The target is a tyrosine-type recombinase/integrase from an unclassified Mesorhizobium.

Target sequence: MLPARQKLTRGHHAAVGYKELPAIIKRLRAAAGVSARAVEFAALTAARSSEVRGAVWPEIDLDAALWTVPAAKMKAARDHEVPLSERAVTILRATQQQSTSDLVFEGGRDGRPISDTAMTKALRAAGAGDATLHGLRSSFRDWAGDRPITRAM

Starting minibinder sequence: QKIFSSDEEWNKFIEKQFARLLQRLRDKGIDYTLKFHIDEEENVVFVAVKDENGKRLLMFIIDLQ

The two are predicted to dock like this:
């Protein structure tokens, strides 16, 4: 249950939307640590937290600037291709230099992915207030256009 | 900092930045269009790639810094 101070019934930051992402990204960039990098990467790629936390290096082609999420992993008919901006590639190259496993974003224990809680904390520390990655991505998705056609998954 | 003054120039810039991926769409016969919003203060561009029916195919952010 949220604290009374957040006042969800008073219109929390409902108007806070995807346009907050640039400032949040810049603050994440200034922050140290794997969690900040993971959240920044999620924002730049508009990827879901689960997709980012589960990302493994074989899914990444840095030379082609492409991240391919396998269909099997998404229970989808086709692989999902995610374009990587120059900054997203820079994040991945730096992360790879420190990598000790197949996971792109490692948590505090060897071989474990970064947790959703760690990403949420990094997002809050970057000044997102009550906004979540899901909410920010949803706002960006609404701006981007109509709902995707529902597919058999 | 504003780099370009027209939507056409921005469209060409985005096309160039993601040429390989966008060419793959064209090779599959997908007629896409770009929708974008520029945050000039933070030097960030929001991008959506849509098909001919208006369905969103991709969305991502370009950091110009």
């Amino acid at each position: 249950m949220l604290p009374a101070r957040q006042k969800l019934t008073r219109g929390h930051h409902a108007a806070v939307g995807y346009k907050e992402l640039p400032a949040i990204i810049k603050r994440l960039r200034a922050a140290a640590g794997v969690s900040a990098r993971a959240v920044e990467f999620a924002a730049l790629t508009a990827a879901r937290s689960s997709e980012v936390r589960g990302a493994v290096w074989p899914e990444i082609d840095l030379d082609a600037a492409l991240w391919t999420v396998p269909a099997a992993k998404m229970k989808a008919a086709r692989d999902h291709e995610v374009p990587l901006s120059e900054r997203a590639v820079t994040i991945l190259r730096a992360t790879q230099q420190q990598s000790t496993s197949d996971l792109v974003f490692e948590g505090g224990r060897d071989g474990r992915p970064i947790s959703d809680t760690a990403m949420t904390k990094a997002l809050r520390a970057a000044g997102a207030g009550d906004a979540t990655l899901h909410g920010l991505r949803s706002s960006f998705r609404d701006w981007a256009g109509d709902r995707p056609i529902t597919r058999a998954m | 900092q504003k780099i370009f003054s027209s939507d056409e120039e921005w469209n060409k810039f985005i096309e160039k930045q993601f040429a390989r991926l966008l060419q793959r769409l064209r090779d599959k016969g997908i007629d896409y269009t770009l929708k974008f919003h520029i945050d000039e203060e933070e030097n960030v561009v929001f991008v959506a790639v849509k098909d001919e029916n208006g369905k969103r195919l991709l969305m991502f952010i370009i950091d110009l810094q």

All structures and binding effects described here are computed predictions, and none has been measured.

The first variant makes the substitution M59S in the binder's third strand, where the methionine lies against target Ala46, Arg137, Phe140, Arg141 and Ala144. Predicted affinity decreases, so the starting sequence remains the working design. Serine reaches only Phe140 and is probably too short to cover this patch.

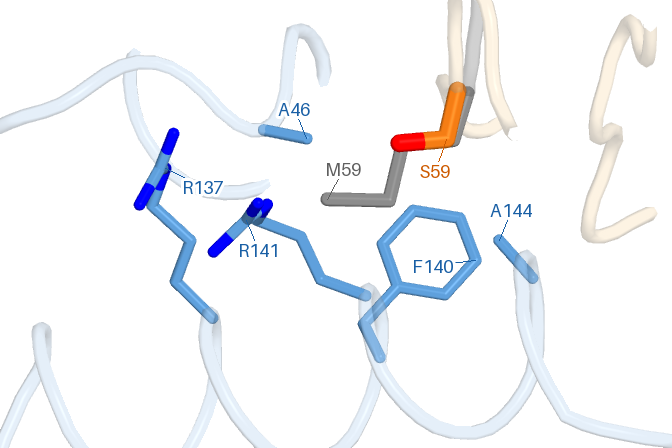
M59S beside target Ala46, Arg137, Phe140, Arg141 and Ala144, with the old side chain gray, the new one orange and target residues blue. Each close-up shows one of several predicted models, with close polar atoms joined by dashes; the description keeps to bonds found in a majority of the models.

M59Y replaces the same methionine with an aromatic residue. This is expected to reduce affinity sharply, and the methionine stays. No reliable bound arrangement emerges, but a rigid ring may fit poorly where a flexible chain can bend around its neighbors.

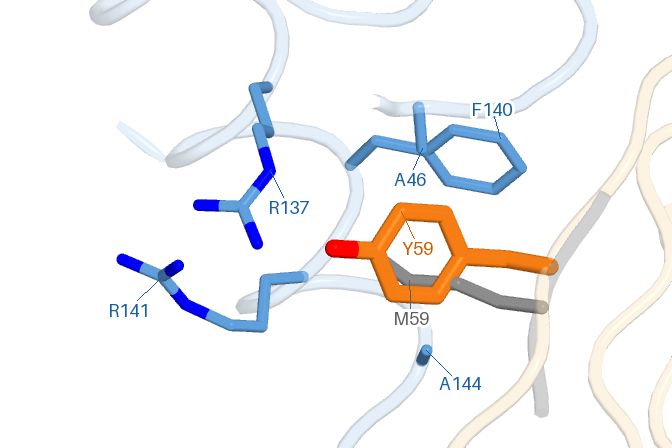
M59Y with target Ala46, Arg137, Phe140, Arg141 and Ala144.

The next variant combines L21A, F46P and F60Y. Binder Leu21, in the second helix, and Phe60, in the third strand, both touch target Pro83, while Phe46, in the second strand, sits among target Tyr18, Leu21, Pro22, Phe140 and Trp143. Predicted affinity falls steeply, and the set is dropped. The binder cannot be placed with confidence. Proline removes a backbone hydrogen-bond donor and could disrupt the strand, although its effect cannot be separated from the others.

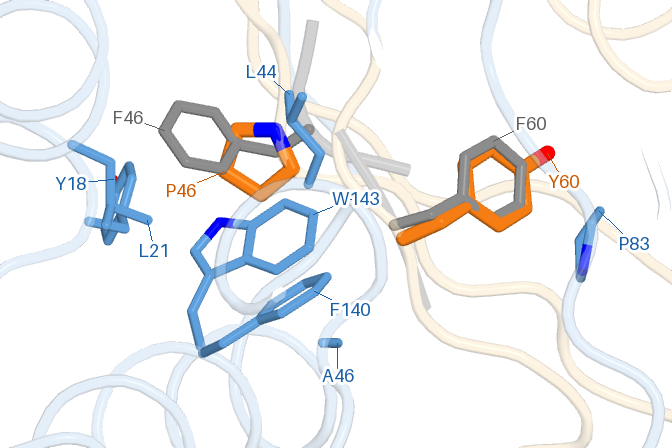
F46P and F60Y with target Tyr18, Leu21, Leu44, Ala46, Pro83, Phe140 and Trp143.

R24K, F46L and F60V change those same phenylalanines along with Arg24, a second-helix residue that forms a salt bridge with target Glu81. Together they are expected to reduce affinity and are not adopted. The binder shifts: Lys24 hydrogen-bonds to the backbone of target Ala64, Leu46 meets target Leu21, Pro22 and Trp143, and Val60 only grazes target Ser85. Binder Phe18 also leaves target Pro83 and Ser85. Shrinking two aromatic side chains at once may unseat the binder, but no single substitution can be blamed.

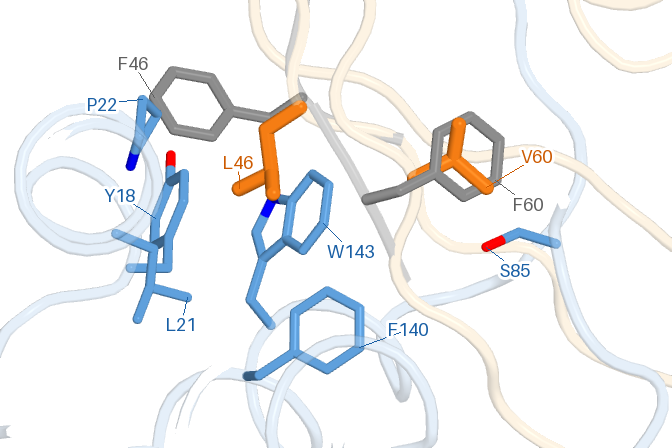
F46L and F60V with target Tyr18, Leu21, Pro22, Ser85, Phe140 and Trp143, the old binder overlaid on the new pose.

M59E puts an acid in place of the methionine that contacts target Arg137, Arg141 and their neighbors. Predicted affinity is about the same, and Met59 is retained. Glutamate still rests against target Phe140, Arg141 and Ala144 and forms a salt bridge with Arg141, which may offset the packing it gives up.

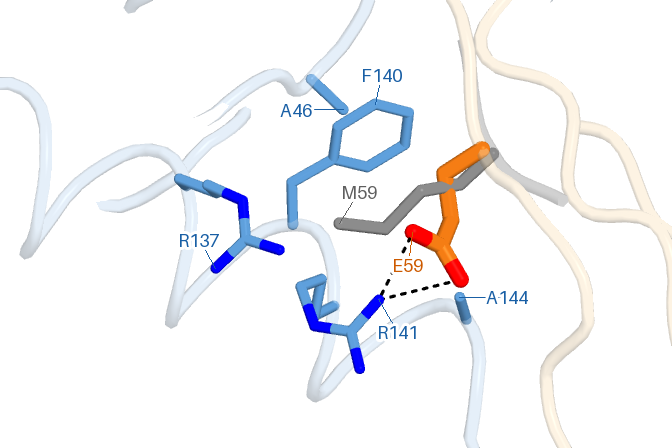
M59E with target Ala46, Arg137, Phe140, Arg141 and Ala144.

A19P alters an alanine at the start of the binder's second helix that has no lasting contact with the target. Predicted affinity increases, and Pro19 enters the working design. The proline makes no lasting contact either, so the contacts do not explain the gain. Its restricted backbone may help set the beginning of the helix.

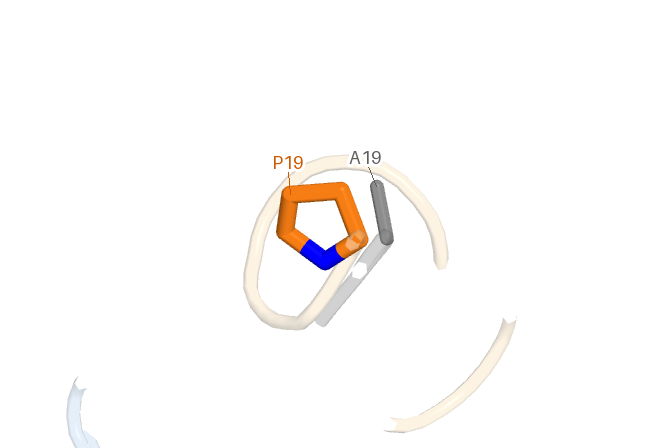
A19P, with no target residue close enough to be drawn.

F60W enlarges the third-strand phenylalanine that rests on target Pro83. The result is a large decrease in predicted affinity, and Phe60 stays. With no dependable model of this complex, the cause is uncertain, though the indole may need more room than the site offers.

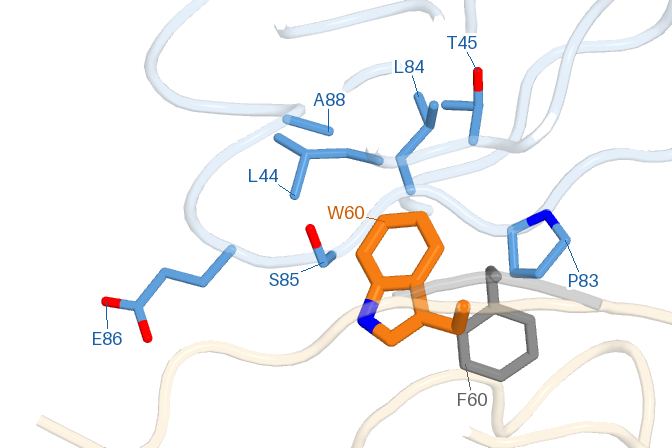
F60W overlaid on the earlier design's pose, with target Leu44, Thr45, Pro83, Leu84, Ser85, Glu86 and Ala88.

E42Y falls in the loop between the binder's first two strands, where glutamate touches target Pro22 and hydrogen-bonds through its backbone to target Lys26. The substitution is expected to enhance affinity and is carried forward. Tyrosine preserves the hydrogen bond and spreads across target Pro22, Ala23 and Lys26. Its ring probably covers the nonpolar parts of this helix surface, including the lysine's carbon chain, better than a carboxylate can.

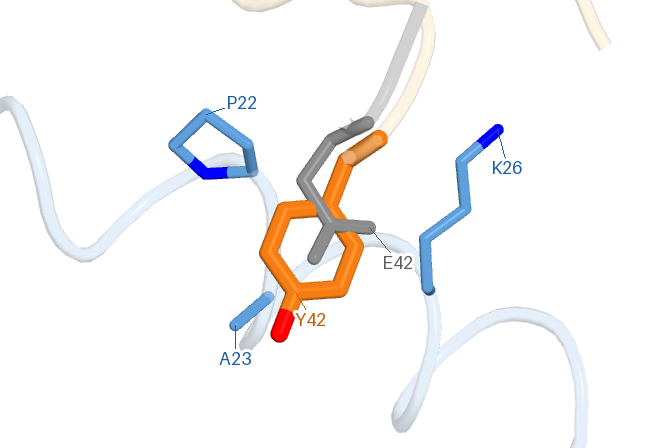
E42Y with target Pro22, Ala23 and Lys26.

F18I, K28A and V44S come together in the next variant. In the binder, loop residue Phe18 lies on target Pro83 and Ser85, Lys28 of the second helix sits near the similarly charged target Arg78, and Val44 of the second strand touches target Pro22. Predicted affinity decreases greatly, leaving the working design as it is. Ile18 retains only Pro83, Ala28 makes no stable contact, and Ser44 still meets Pro22. Binder Tyr42 also loses its backbone hydrogen bond, and binder Ile61 parts from target Ile25. Thinner hydrophobic packing is a plausible cause, but each substitution's share is unknown.

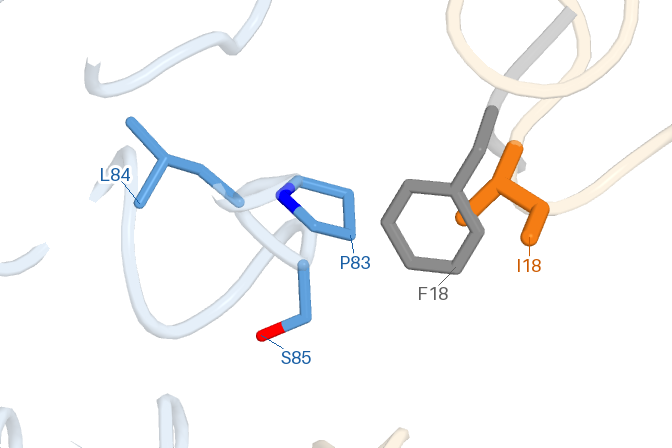
F18I with target Pro83, Leu84 and Ser85.

Another combination joins L21A, F46L and L58R. Binder Leu21 contacts target Leu66 and Pro83, Phe46 occupies the patch around target Tyr18, Phe140 and Trp143, and Leu58 in the third strand leans on Pro83. Predicted affinity increases, and all three join the working design. Ala21 still touches Pro83, and Leu46 fits against target Tyr18, Pro22, Phe140 and Trp143. Arg58 keeps the Pro83 contact and adds a hydrogen bond to the backbone of target Glu81. That bond may contribute, but the gain belongs to the set. L21A and F46L both appear in earlier losing combinations, which shows how little a group's result can say about each member.

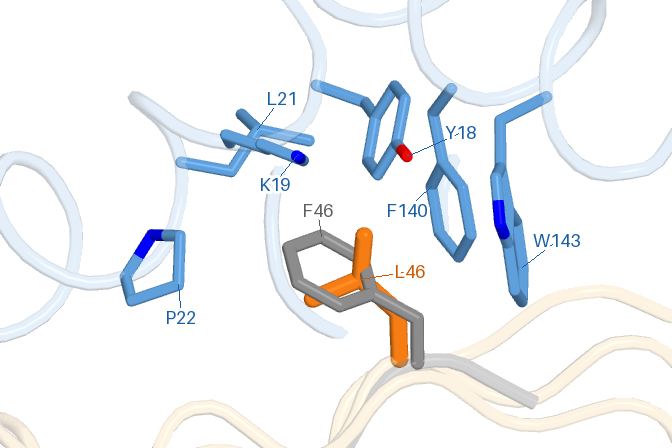
F46L with target Tyr18, Lys19, Leu21, Pro22, Phe140 and Trp143.

V44W exchanges the second-strand valine on target Pro22 for tryptophan. It is expected to reduce affinity substantially and is set aside. The indole reaches target Leu21 and Ile25 as well as Pro22, but binder His37 loses target Lys19, Leu46 loses Pro22, and Tyr42 loses its hydrogen bond to target Lys26. The bulky ring seems to gain its contacts by displacing its neighbors.

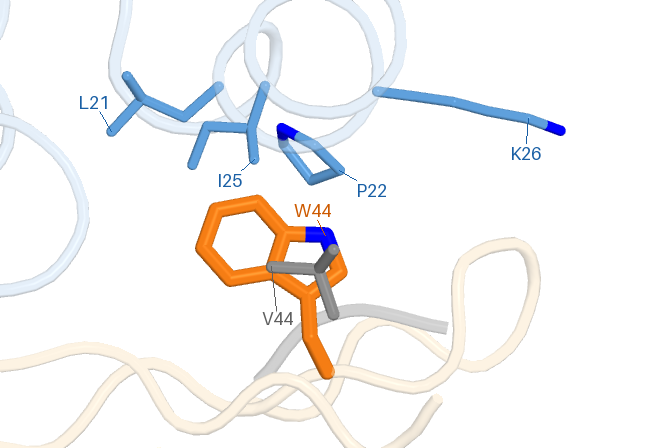
V44W with target Leu21, Pro22, Ile25 and Lys26.

K50L replaces a second-strand lysine that hydrogen-bonds to the backbone of target Ala144 and Gly145. Predicted affinity hardly moves, and the lysine is kept. Leucine only brushes Ala144, while binder Arg58 gains a salt bridge with target Glu81. The lysine's bonds may be worth little in competition with water, or gains elsewhere may balance their loss.

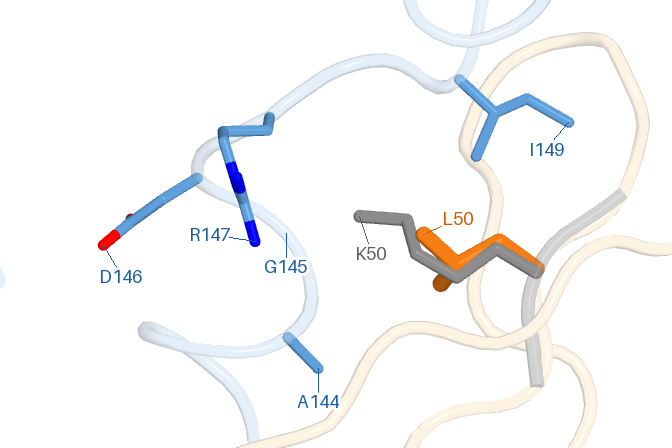
K50L with target Ala144, Gly145, Asp146, Arg147 and Ile149.

L46I substitutes an isomer for the leucine lying against target Tyr18, Pro22, Phe140 and Trp143. A steep decrease in predicted affinity follows, so Leu46 remains. Isoleucine loses Trp143 and the binder shifts, breaking its Arg24 salt bridge with target Glu81 and lifting its Phe18 off target Pro83. Branching next to the backbone probably gives the wrong shape for this site, despite similar size and hydrophobicity.

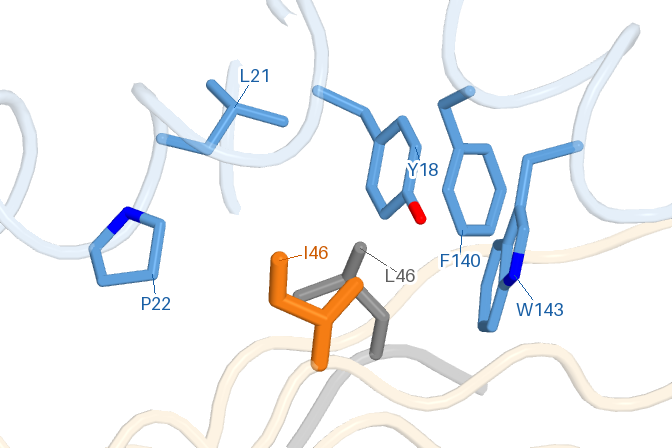
L46I with target Tyr18, Leu21, Pro22, Phe140 and Trp143.

V44I adds one carbon to the valine that touches target Pro22. Expected affinity is essentially unchanged, and the working design keeps valine. Isoleucine extends to target Lys26, but binder Leu46 loses Pro22 and binder Asp63 no longer lies against Lys26, which looks like an even trade.

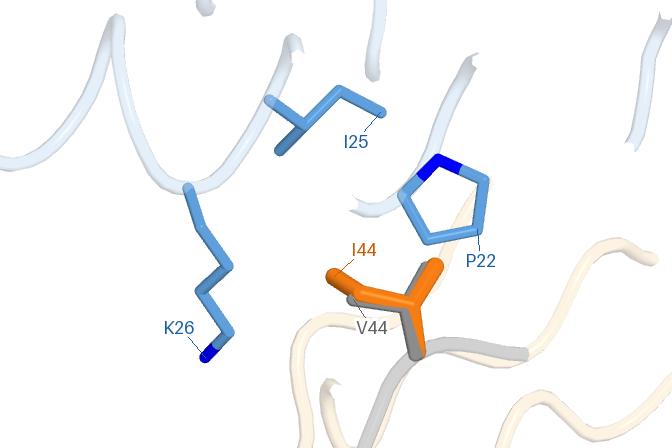
V44I with target Pro22, Ile25 and Lys26.

Q65D changes the binder's C-terminal glutamine, which makes only glancing contact with target Lys26 and Arg29. Predicted affinity stays level, and the substitution is not taken up. Aspartate forms a salt bridge with Lys26. Binder Asp63 already pairs with both basic residues, so another acid on a probably mobile terminus may add little.

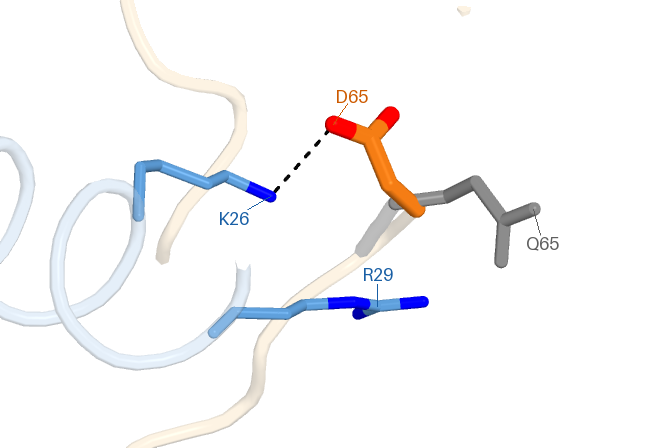
Q65D with target Lys26 and Arg29.

R24K now appears alone, at the helix arginine that lies against target Glu81 and pairs with its charge. No appreciable change in affinity is predicted, and Arg24 stays. Lysine maintains the salt bridge and also touches target Leu66, suggesting that either positive side chain serves here.

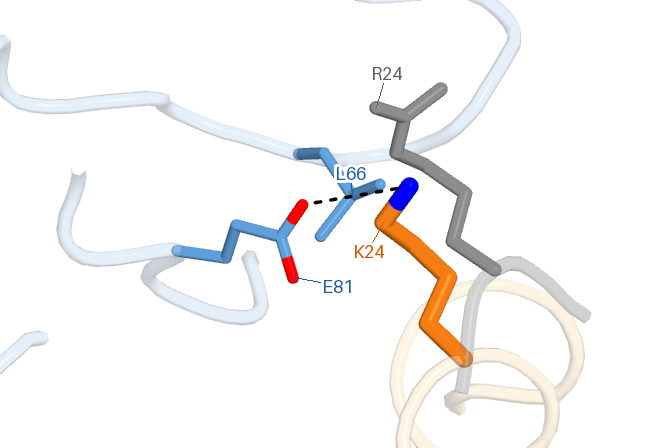
R24K with target Leu66 and Glu81.

R24K and V44I are next combined with D31I. Binder Arg24 pairs with target Glu81 and Val44 touches target Pro22, while Asp31 sits in a binder loop without persistent target contact. Predicted affinity is again similar, and none is carried forward. Lys24 behaves as it does alone, Ile31 stays clear of the target, and Ile44 meets target Pro22, Ile25 and Lys26 as binder Leu46 loses Pro22. The conservative changes appear to stay neutral together.

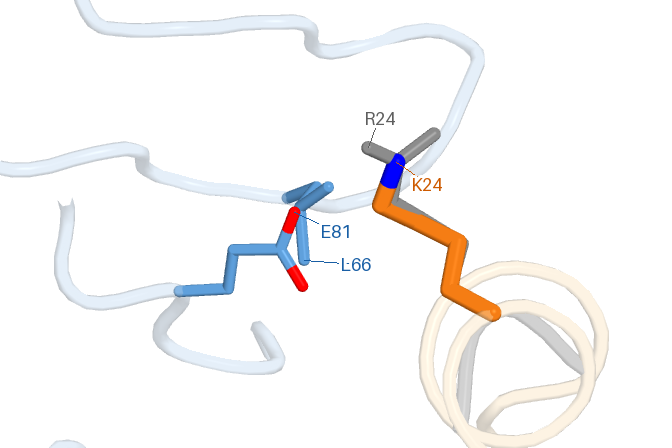
R24K in the combined variant, with target Leu66 and Glu81.

K28R changes a second-helix lysine that only skims target Glu81. It has little effect on predicted affinity and is left out. The arginine sits near target Arg78, where repulsion may cancel small packing gains elsewhere, such as binder Arg58 against target His80.

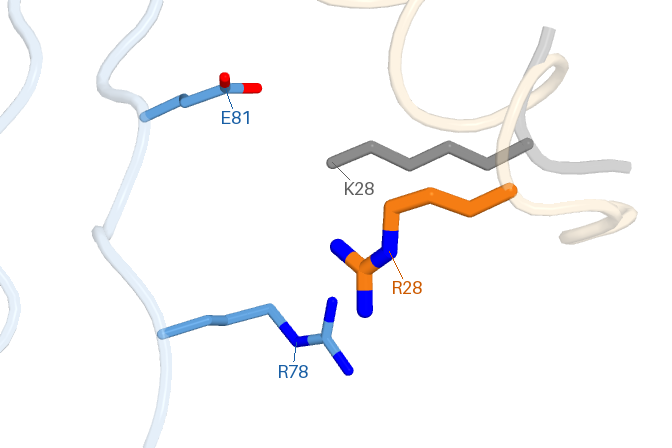
K28R with target Arg78 and Glu81.

D39A trims a first-strand aspartate that rests on target Pro22. Predicted affinity holds steady, and the working design is unchanged. Alanine still touches Pro22, so the carboxylate appears to be dispensable.

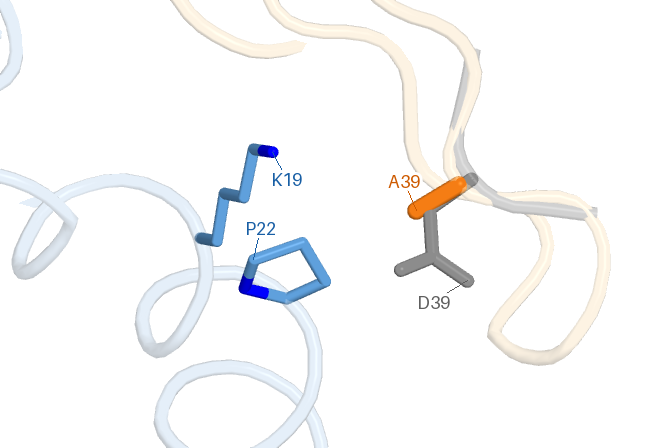
D39A with target Lys19 and Pro22.

The best design overall is the working design carrying A19P, L21A, E42Y, F46L and L58R. Its predicted affinity is far higher than that of the start, and its interface is modelled with confidence.

Final sequence: QKIFSSDEEWNKFIEKQFPRALQRLRDKGIDYTLKFHIDEEYNVVLVAVKDENGKRLRMFIIDLQ

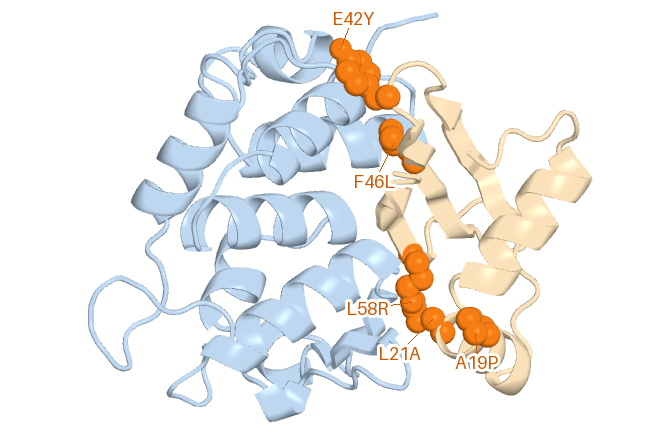
The final complex, with the target pale blue, the binder pale orange and side chains that differ from the start as orange spheres.

The predictions favor a binder whose strands cover the target's hydrophobic surface around Tyr18, Pro22, Phe140 and Trp143 with closely fitted side chains. Binder position 46 takes leucine, as in the best design, or the original phenylalanine. Position 44 suits valine or isoleucine, and position 42 benefits from tyrosine lying along target Pro22, Ala23 and Lys26. Position 59 prefers a flexible chain that reaches target Arg141 and Ala144, either methionine or glutamate. Binder Ile61, which pairs its backbone with target Leu44, and Asp63, which bridges to target Lys26 and Arg29, also look worth preserving, though neither is varied.

Around target Pro83, the predictions favor keeping phenylalanine at binder positions 18 and 60, although the evidence for 18 comes only from a combination. Target Glu81 is well matched by arginine or lysine at binder position 24. Binder Pro19 helps without a direct contact, while Ala21 and Arg58 are supported only together with Leu46. The substitutions K28R, D39A, K50L and Q65D make little predicted difference, suggesting some freedom at those positions.

The choices the predictions disfavor are tryptophan at binder position 44 or 60, tyrosine or serine at 59, and isoleucine at 46. Proline at 46, serine at 44, isoleucine at 18, and tyrosine or valine at 60 are suspect, but appear only in combinations. On this target, a new contact alone does not ensure higher predicted affinity, and the shape of a side chain seems to matter as much as its hydrophobicity.